# Tuning a minibinder against holo-[acyl-carrier-protein] synthase

The target is holo-[acyl-carrier-protein] synthase from an unclassified Elusimicrobiota bacterium.

Target sequence: MRYRQAAQPGQERDGALMPSKPRKQPPAVAGLGVDLAEVARIKRLAAKPAFLKRVFTLGELAYAGKSKNRFERLAARFAVKEAVIKALDETSLPLNAIEVENTESGRPRVGVRGRPGLQLMVSISHTATYAVAAVIAFKA

Starting minibinder: DEDEEDEDDEEFLELLKAILEEYMEENGGDFDDKTIEEIKNMSKSEIIEFIDNYLEEIDDLARRRR

Backbone model:
Amino acid sequence: MRYRQAAQPGQERDGALMPSKPRKQPPAVAGLGVDLAEVARIKRLAAKPAFLKRVFTLGELAYAGKSKNRFERLAARFAVKEAVIKALDETSLPLNAIEVENTESGRPRVGVRGRPGLQLMVSISHTATYAVAAVIAFKA
Amino acid sequence: DEDEEDEDDEEFLELLKAILEEYMEENGGDFDDKTIEEIKNMSKSEIIEFIDNYLEEIDDLARRRR
């Protein structure tokens, strides 16, 4: 019986509660990073073109510009990038080599330029004052 | 929607335009001087739409780079 691990109600073979049910590969976590970014600090730094260019991709800047809450968006991206660096333990990674996108549903995704096989998961929460991001890096 | 502009909008818009020009020089190769002049005169909604279209075009080309 070749059936996906769909959440479908289905014929369960034996061991319906069994962990042997097909699913994506077991996650091998390589690292975890968390970062908190203050929106007001990002707003002050964003007055400098060199900061924006060094930290953000053009797509991230455009995404932020679509909203009156642009500095909340930038702070969230900044927090993600810092969390990625912590998760990878790669302090020399340029921040603008890390790109945060939102899917059509608004869920964030993150990647690193030149590393298409790198698997990262990200979660973001924010208020008008702070953004927090958590990143999990997985082993290839 | 409103004309109630935020002074931060104008500063951010100017920074965004400058960064776009640098990005296009670095990643888009040669592009028209007329396009650069048009960018300088774009409103915020125009520049954001321009960037979105530009990035989609570049992304389509990059996906076919293999």

All structures here are computed, and each mutation's effect is inferred from the modelled interface rather than measured.

## D8A/Y23E

What happens when the binder's first helix trades an aspartate and a tyrosine for alanine and glutamate?

Prediction: The design binds worse than the start. Originally, D8 forms a salt bridge with the target's K43, and Y23 rests against its L58. The variant cannot be placed reliably, so its new contacts are unknown.

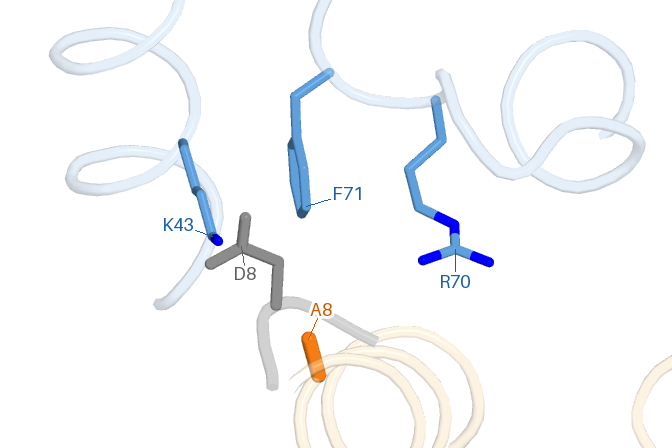
D8A near the target's K43, R70 and F71, with the old side chain gray, the new one orange and target residues blue. The close-ups each come from a single predicted structure, whose polar contacts are dashed; only those that persist from model to model count as bonds in the text.

## L16W/Y23E/D52E

How does Y23E fare alongside a tryptophan and a longer acid?

Prediction: Binding is greatly reduced, with no dependable pose. In the start, L16 meets the target's L61 and D52 pairs with its K66. Tryptophan may be too bulky here, though its effect is not isolated.

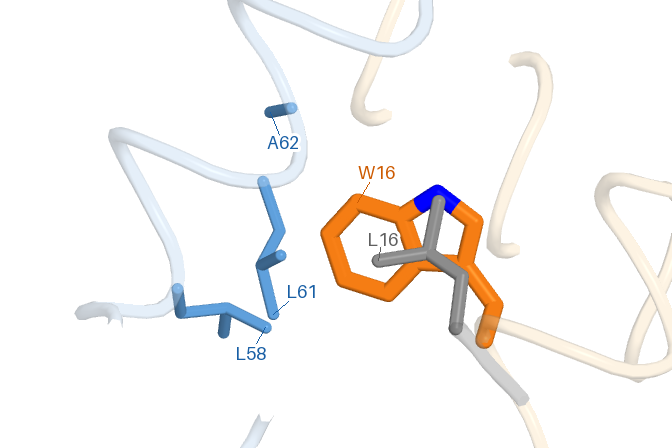
L16W beside the target's L58, L61 and A62.

## D6E/I19V/Y23E

And with two conservative changes in helix 1?

Prediction: The calculation disfavors this combination and leaves its pose uncertain. D6 only grazes the target's R70, whereas I19 and Y23 cover its L52, L61 and L58. Reducing that nonpolar cover may explain the loss.

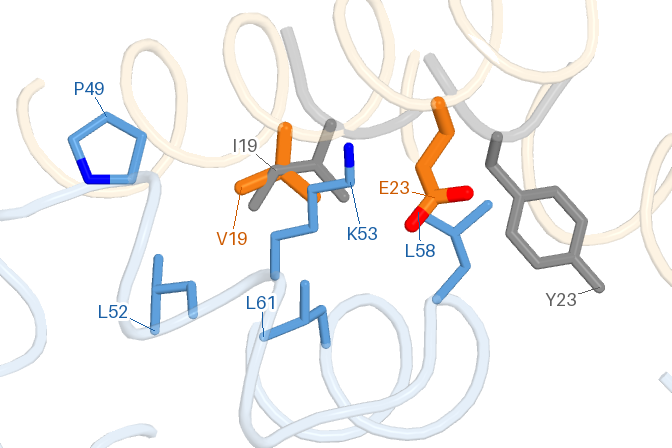
I19V/Y23E among the target's L52, L58 and L61.

## F12L/L15A

What if two hydrophobic residues, a helical turn apart, both shrink?

Prediction: The pair is strongly deleterious. F12 lies against the target's G65 and R70, and L15 against its A47, P49 and L52. No convincing complex emerges, perhaps because too much surface goes unfilled.

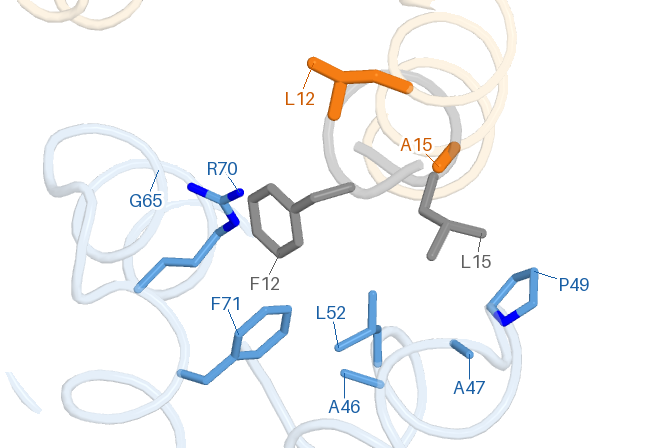
F12L/L15A overlaid on the starting pose, near the target's A47, P49, L52 and R70.

## D1S/D6H/L20P

What comes of removing two acids and putting proline in helix 1?

Prediction: Binding is much worse, and the pose is unresolved. None of the original residues makes substantial target contact. Proline lacks the backbone hydrogen-bond donor a helix needs, so distortion at position 20 is a plausible cause.

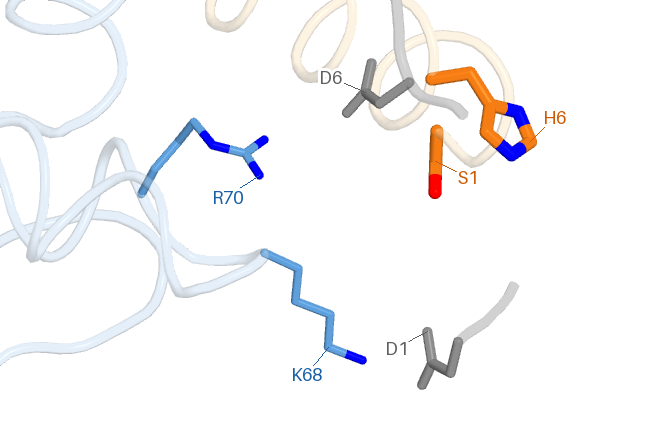
D1S/D6H, with the target's K68 and R70.

## D9I/F12L/L16N/Y23I

What does rewriting one face of helix 1 do?

Prediction: The design is heavily disfavored. D9I removes the charge that pairs with the target's R70, L16N turns a contact with its L61 polar, and both aromatic rings disappear. Without a trustworthy pose, these effects cannot be separated.

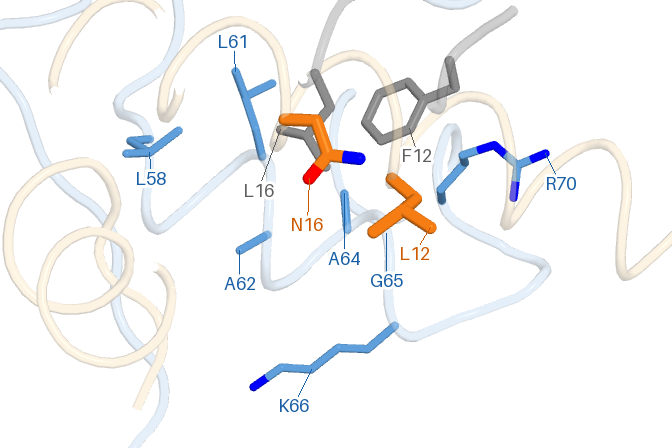
F12L/L16N overlaid on the starting pose, near the target's L61, G65 and R70.

## E4Q/E22A

How does the binder respond to neutralizing two glutamates?

Prediction: Binding drops sharply, and no reliable pose is found. E4 only brushes the target's K68, while E22 forms a salt bridge with its K53, making E22A the likelier cause.

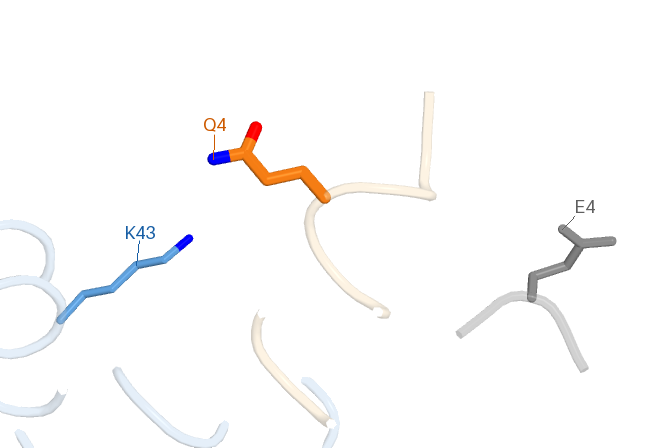
E4Q overlaid on the starting pose, with the target's K43.

## D6A/I48K

What if helix 1 loses an acid and helix 3 gains a lysine?

Prediction: This is strongly deleterious, leaving the binder's placement unclear. I48 sits against the target's G65 and K66, where a lysine would probably replace nonpolar contact with charge repulsion.

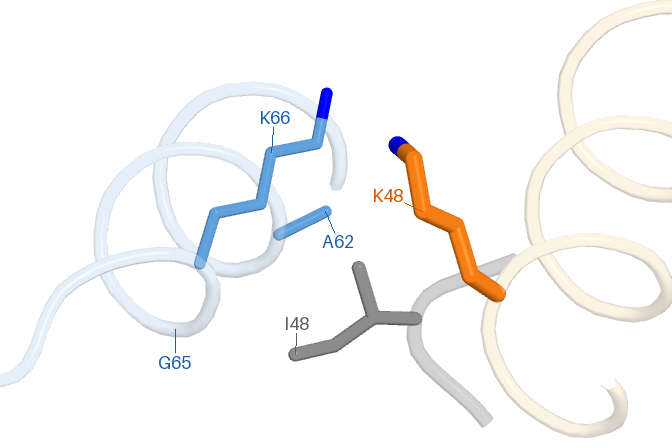
I48K overlaid on the starting pose, near the target's A62, G65 and K66.

## F12L/I19D

How does F12L fare with an aspartate at position 19?

Prediction: The design binds far worse, without a credible pose, so the start remains the running best. Besides the lost ring, a charge replaces the isoleucine touching the target's L52 and L61, and burying it is probably costly.

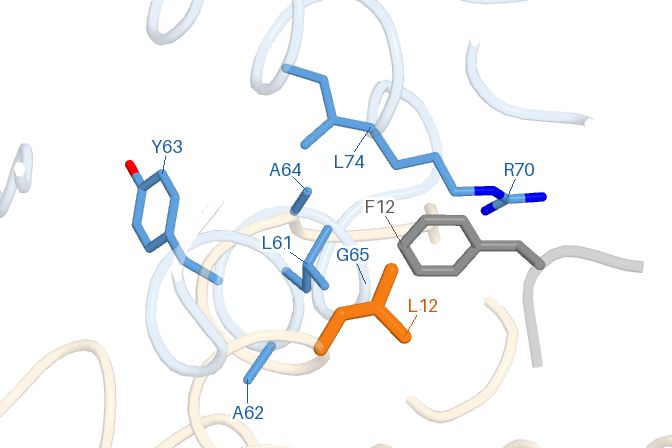
F12L overlaid on the starting pose, near the target's G65, R70 and L74.

## L15A/I19V/D52E

What happens when three previously tried mutations are combined?

Prediction: Binding is improved, and all three enter the new running best. A15 keeps the target's A47 and P49 but leaves L52, which the binder's F12 now reaches. V19 meets the target's P49, L52 and K53, giving up L61. E52 retains the salt bridge to K66 and also lies against that lysine.

The binder's D8 and E11 gain contact with the target's K43 and A47, respectively, suggesting that smaller side chains let helix 1 settle closer. Each mutation appeared earlier in a disfavored design, so its partners matter.

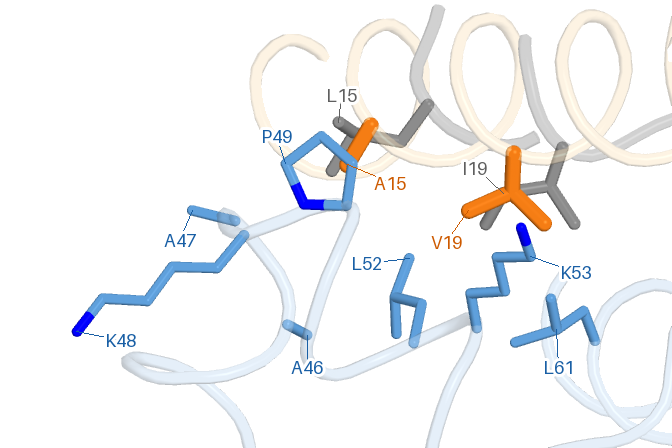
L15A/I19V beside the target's A47, P49, L52 and K53.

## D8A/Y23E/I48V

How does D8A/Y23E behave on this background, with valine added in helix 3?

Prediction: Binding is essentially unchanged, and the running best stands. A8 loses the salt bridge but still touches the target's K43 and F71, and E23 still meets its L58. V48 adds the target's A62, while V19 loses its L52. Gains and losses may cancel.

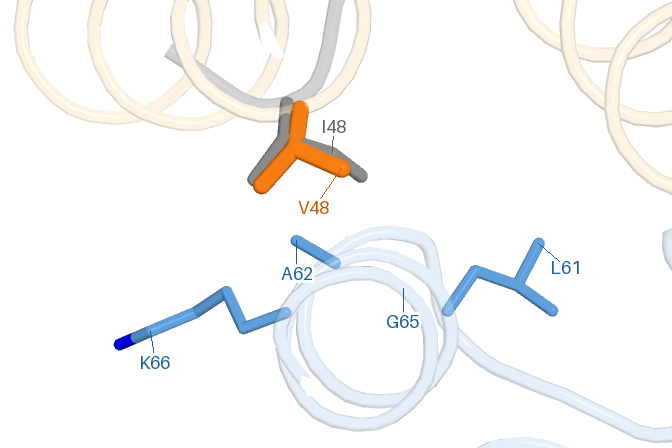
I48V beside the target's A62, G65 and K66.

## F12Q/E22S

What do two neutral polar replacements do?

Prediction: The calculation strongly disfavors them and cannot settle on a pose. In the running best, F12 nestles among the target's L52, R70, F71 and L74, a largely nonpolar pocket that probably suits glutamine poorly. Serine also cannot reproduce E22's salt bridge to the target's K53.

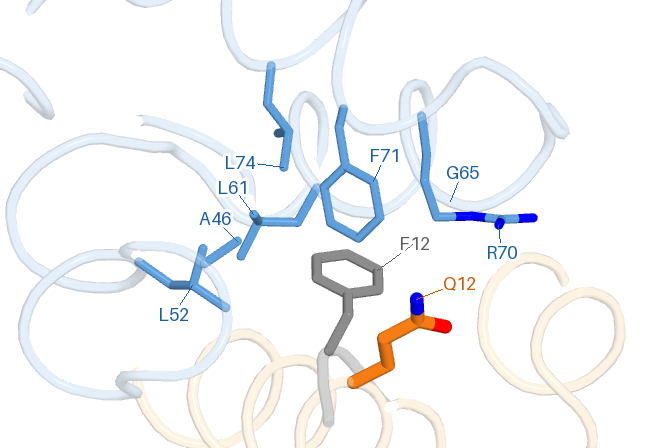
F12Q overlaid on the running best's pose, among the target's L52, R70, F71 and L74.

## D9P/Y23N

What about an early proline and an asparagine in helix 1?

Prediction: Binding is reduced. N23 still touches the target's L58, and V19 gains its L61. However, P9 loses the salt bridge to the target's R70, and neighboring D8 loses its own to K43, suggesting that this end of the helix loosens.

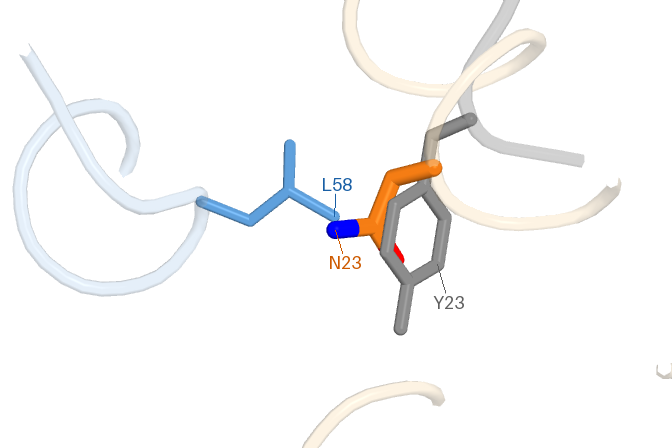
Y23N beside the target's L58.

## D9S/A15V/E22Q

What if position 15 grows while two acids become neutral?

Prediction: The design binds worse. S9 and Q22 give up the salt bridges to the target's R70 and K53. V15 reaches its L52, but F12 loses that contact, and D8 and E11 lose the contacts they had gained. Valine may prop the helix away from the surface.

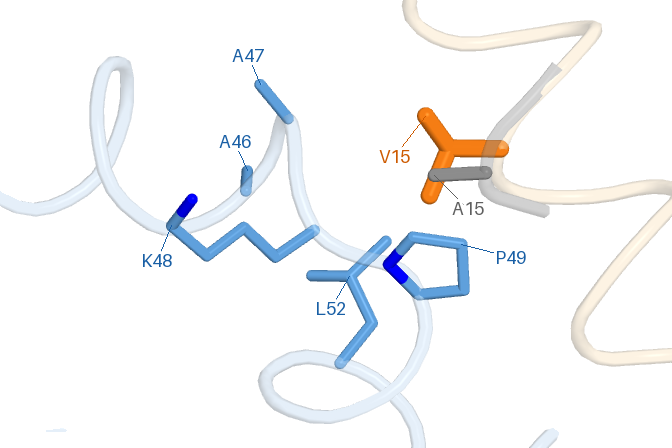
A15V beside the target's A47, P49 and L52.

## E11M/F12I/Y23F

How does a more hydrophobic helix 1 fare?

Prediction: Binding is greatly reduced, with no secure pose. The replaced E11 and Y23 touch the target's A47 and L58. Suspicion falls on position 12, where branched isoleucine may not fill the space a flat ring occupies.

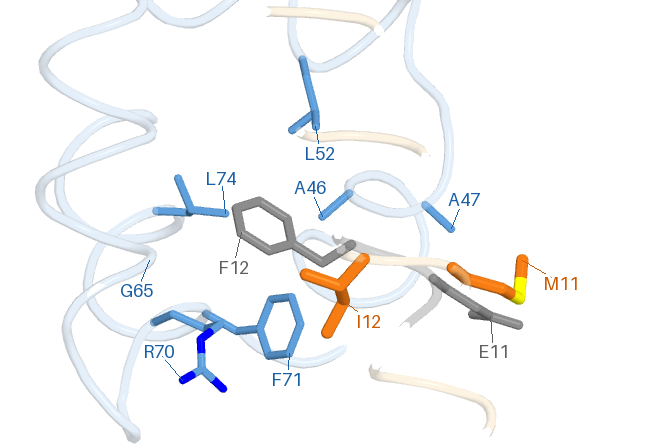
E11M/F12I overlaid on the running best's pose, near the target's A47, L52 and F71.

## A18Q/K44L

What follows from glutamine in helix 1 and leucine in helix 3?

Prediction: The pair is beneficial, and both mutations join the running best. Q18 touches the target's P49, as alanine did. K44 held a positive charge close to the target's R70, and leucine keeps the contact without that charge. Relieved repulsion is a likely explanation, although A18Q may contribute.

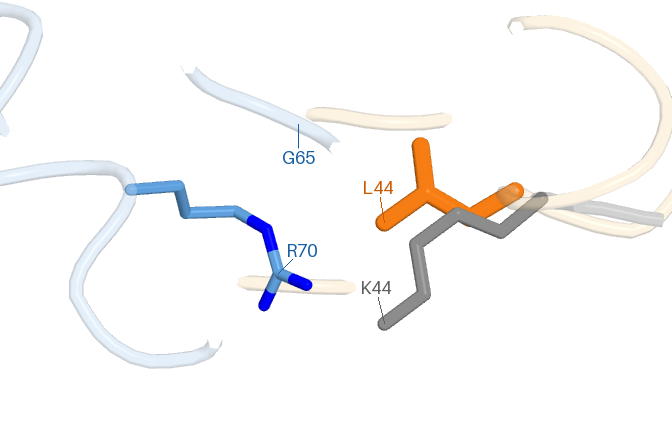
K44L beside the target's G65 and R70.

## D3S/D8A/Y23E/I48V

What happens when D8A/Y23E/I48V returns with D3S?

Prediction: This design binds better, and all four mutations are carried forward. The contacts do not explain why: position 3 stays off the target, A8 loses the salt bridge to its K43, and E23 and V48 keep their predecessors' partners. Both D3S and the Q18/L44 background are new since the neutral result, so either could matter.

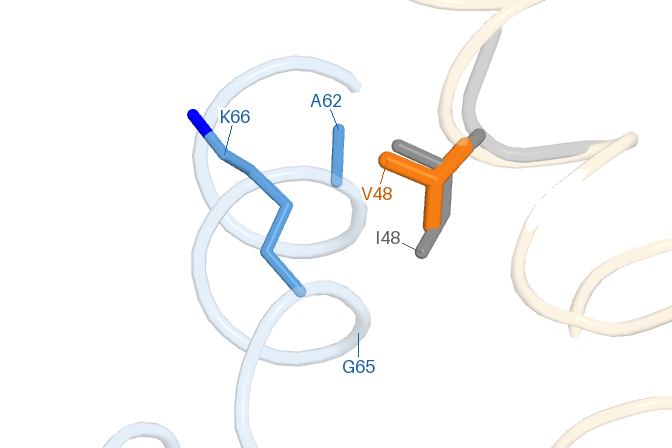
I48V with the target's A62, G65 and K66.

## E11D/E22P/V48L/Y54R

What do changes across helices 1 and 3, including a proline, bring?

Prediction: They are strongly deleterious. D11 keeps the target's A47, but P22 and nearby E26 both lose their salt bridges to its K53. In helix 3, L48 and I51 lose the target's A62, and R54 leaves its L58. Proline may distort one helix while leucine displaces the other.

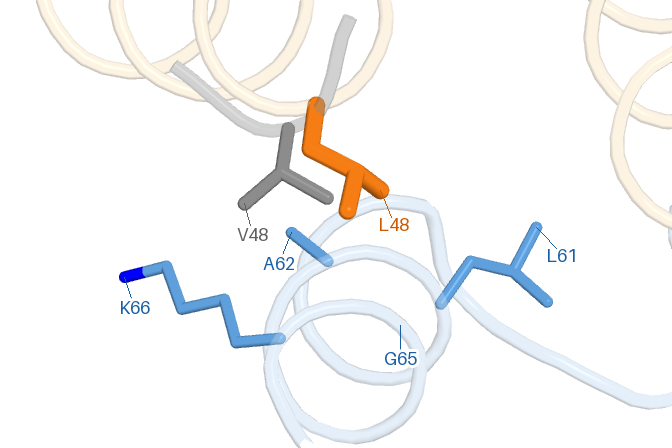
V48L near the target's A62, G65 and K66.

## A8F/F12K/E23A/V48L

What if phenylalanine moves to position 8, with lysine at 12, alanine at 23 and leucine at 48?

Prediction: Binding is far worse, and the pose is indeterminate. Lysine would bring a positive charge into F12's pocket beside the target's R70. The larger residues at 8 and 48 may add crowding.

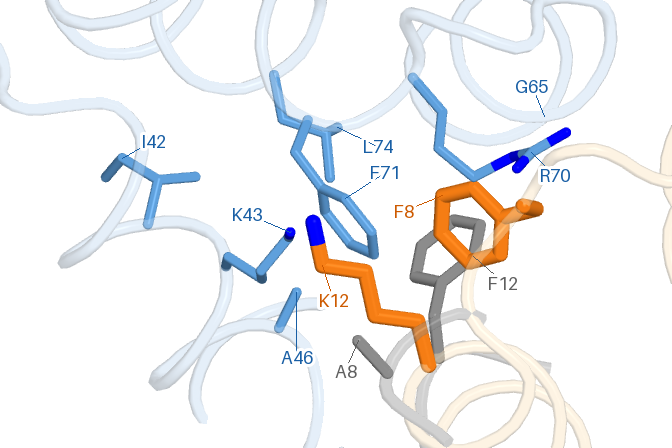
A8F/F12K overlaid on the running best's pose, near the target's K43, R70 and F71.

## The resulting binder

The best design overall carries D3S/D8A/L15A/A18Q/I19V/Y23E/K44L/I48V/D52E. It is predicted to bind far better than the start, with a confidently modelled interface.

Final sequence: DESEEDEADEEFLEALKQVLEEEMEENGGDFDDKTIEEIKNMSLSEIVEFIENYLEEIDDLARRRR

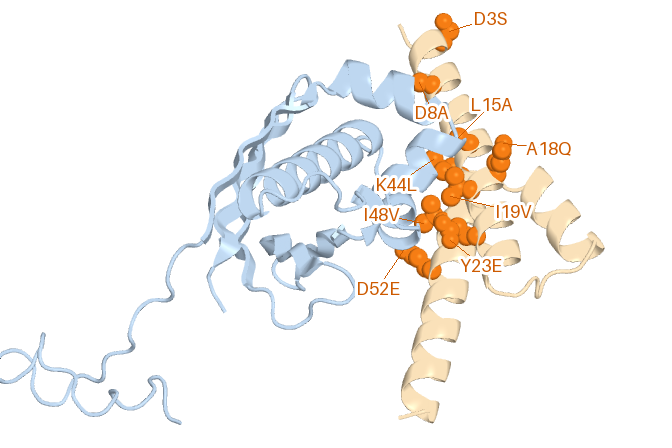
The final complex, with the target pale blue, the binder pale orange and side chains that differ from the start as orange spheres.

## What this target wants

The predictions favor a nonpolar core bordered by acids, presented by binder helices 1 and 3. Because mutations always came in groups, each preference is an inference.

In the core, they favor phenylalanine at binder position 12, among the target's L52, R70, F71 and L74. Every design replacing it is predicted to bind far worse. Small nonpolar A15 and V19 suit the surface around the target's P49, and valine or isoleucine at 48 suits its G65 and K66. The binder's L16 covers the target's L61, while L20, I51, Y54 and L55 gather around its L58.

At the border, the calculations favor D9 facing the target's R70, E22 and E26 facing its K53, and E52 facing its K66. Position 8 can do without its charge, and position 23 without its ring, on a suitable background.

The predictions argue against lysine at binder positions 12, 44 and 48, near the target's own positive charges. They also disfavor designs with proline in helix 1, aspartate at 19, tryptophan or asparagine at 16, leucine at 48, or no acid at 9 or 22.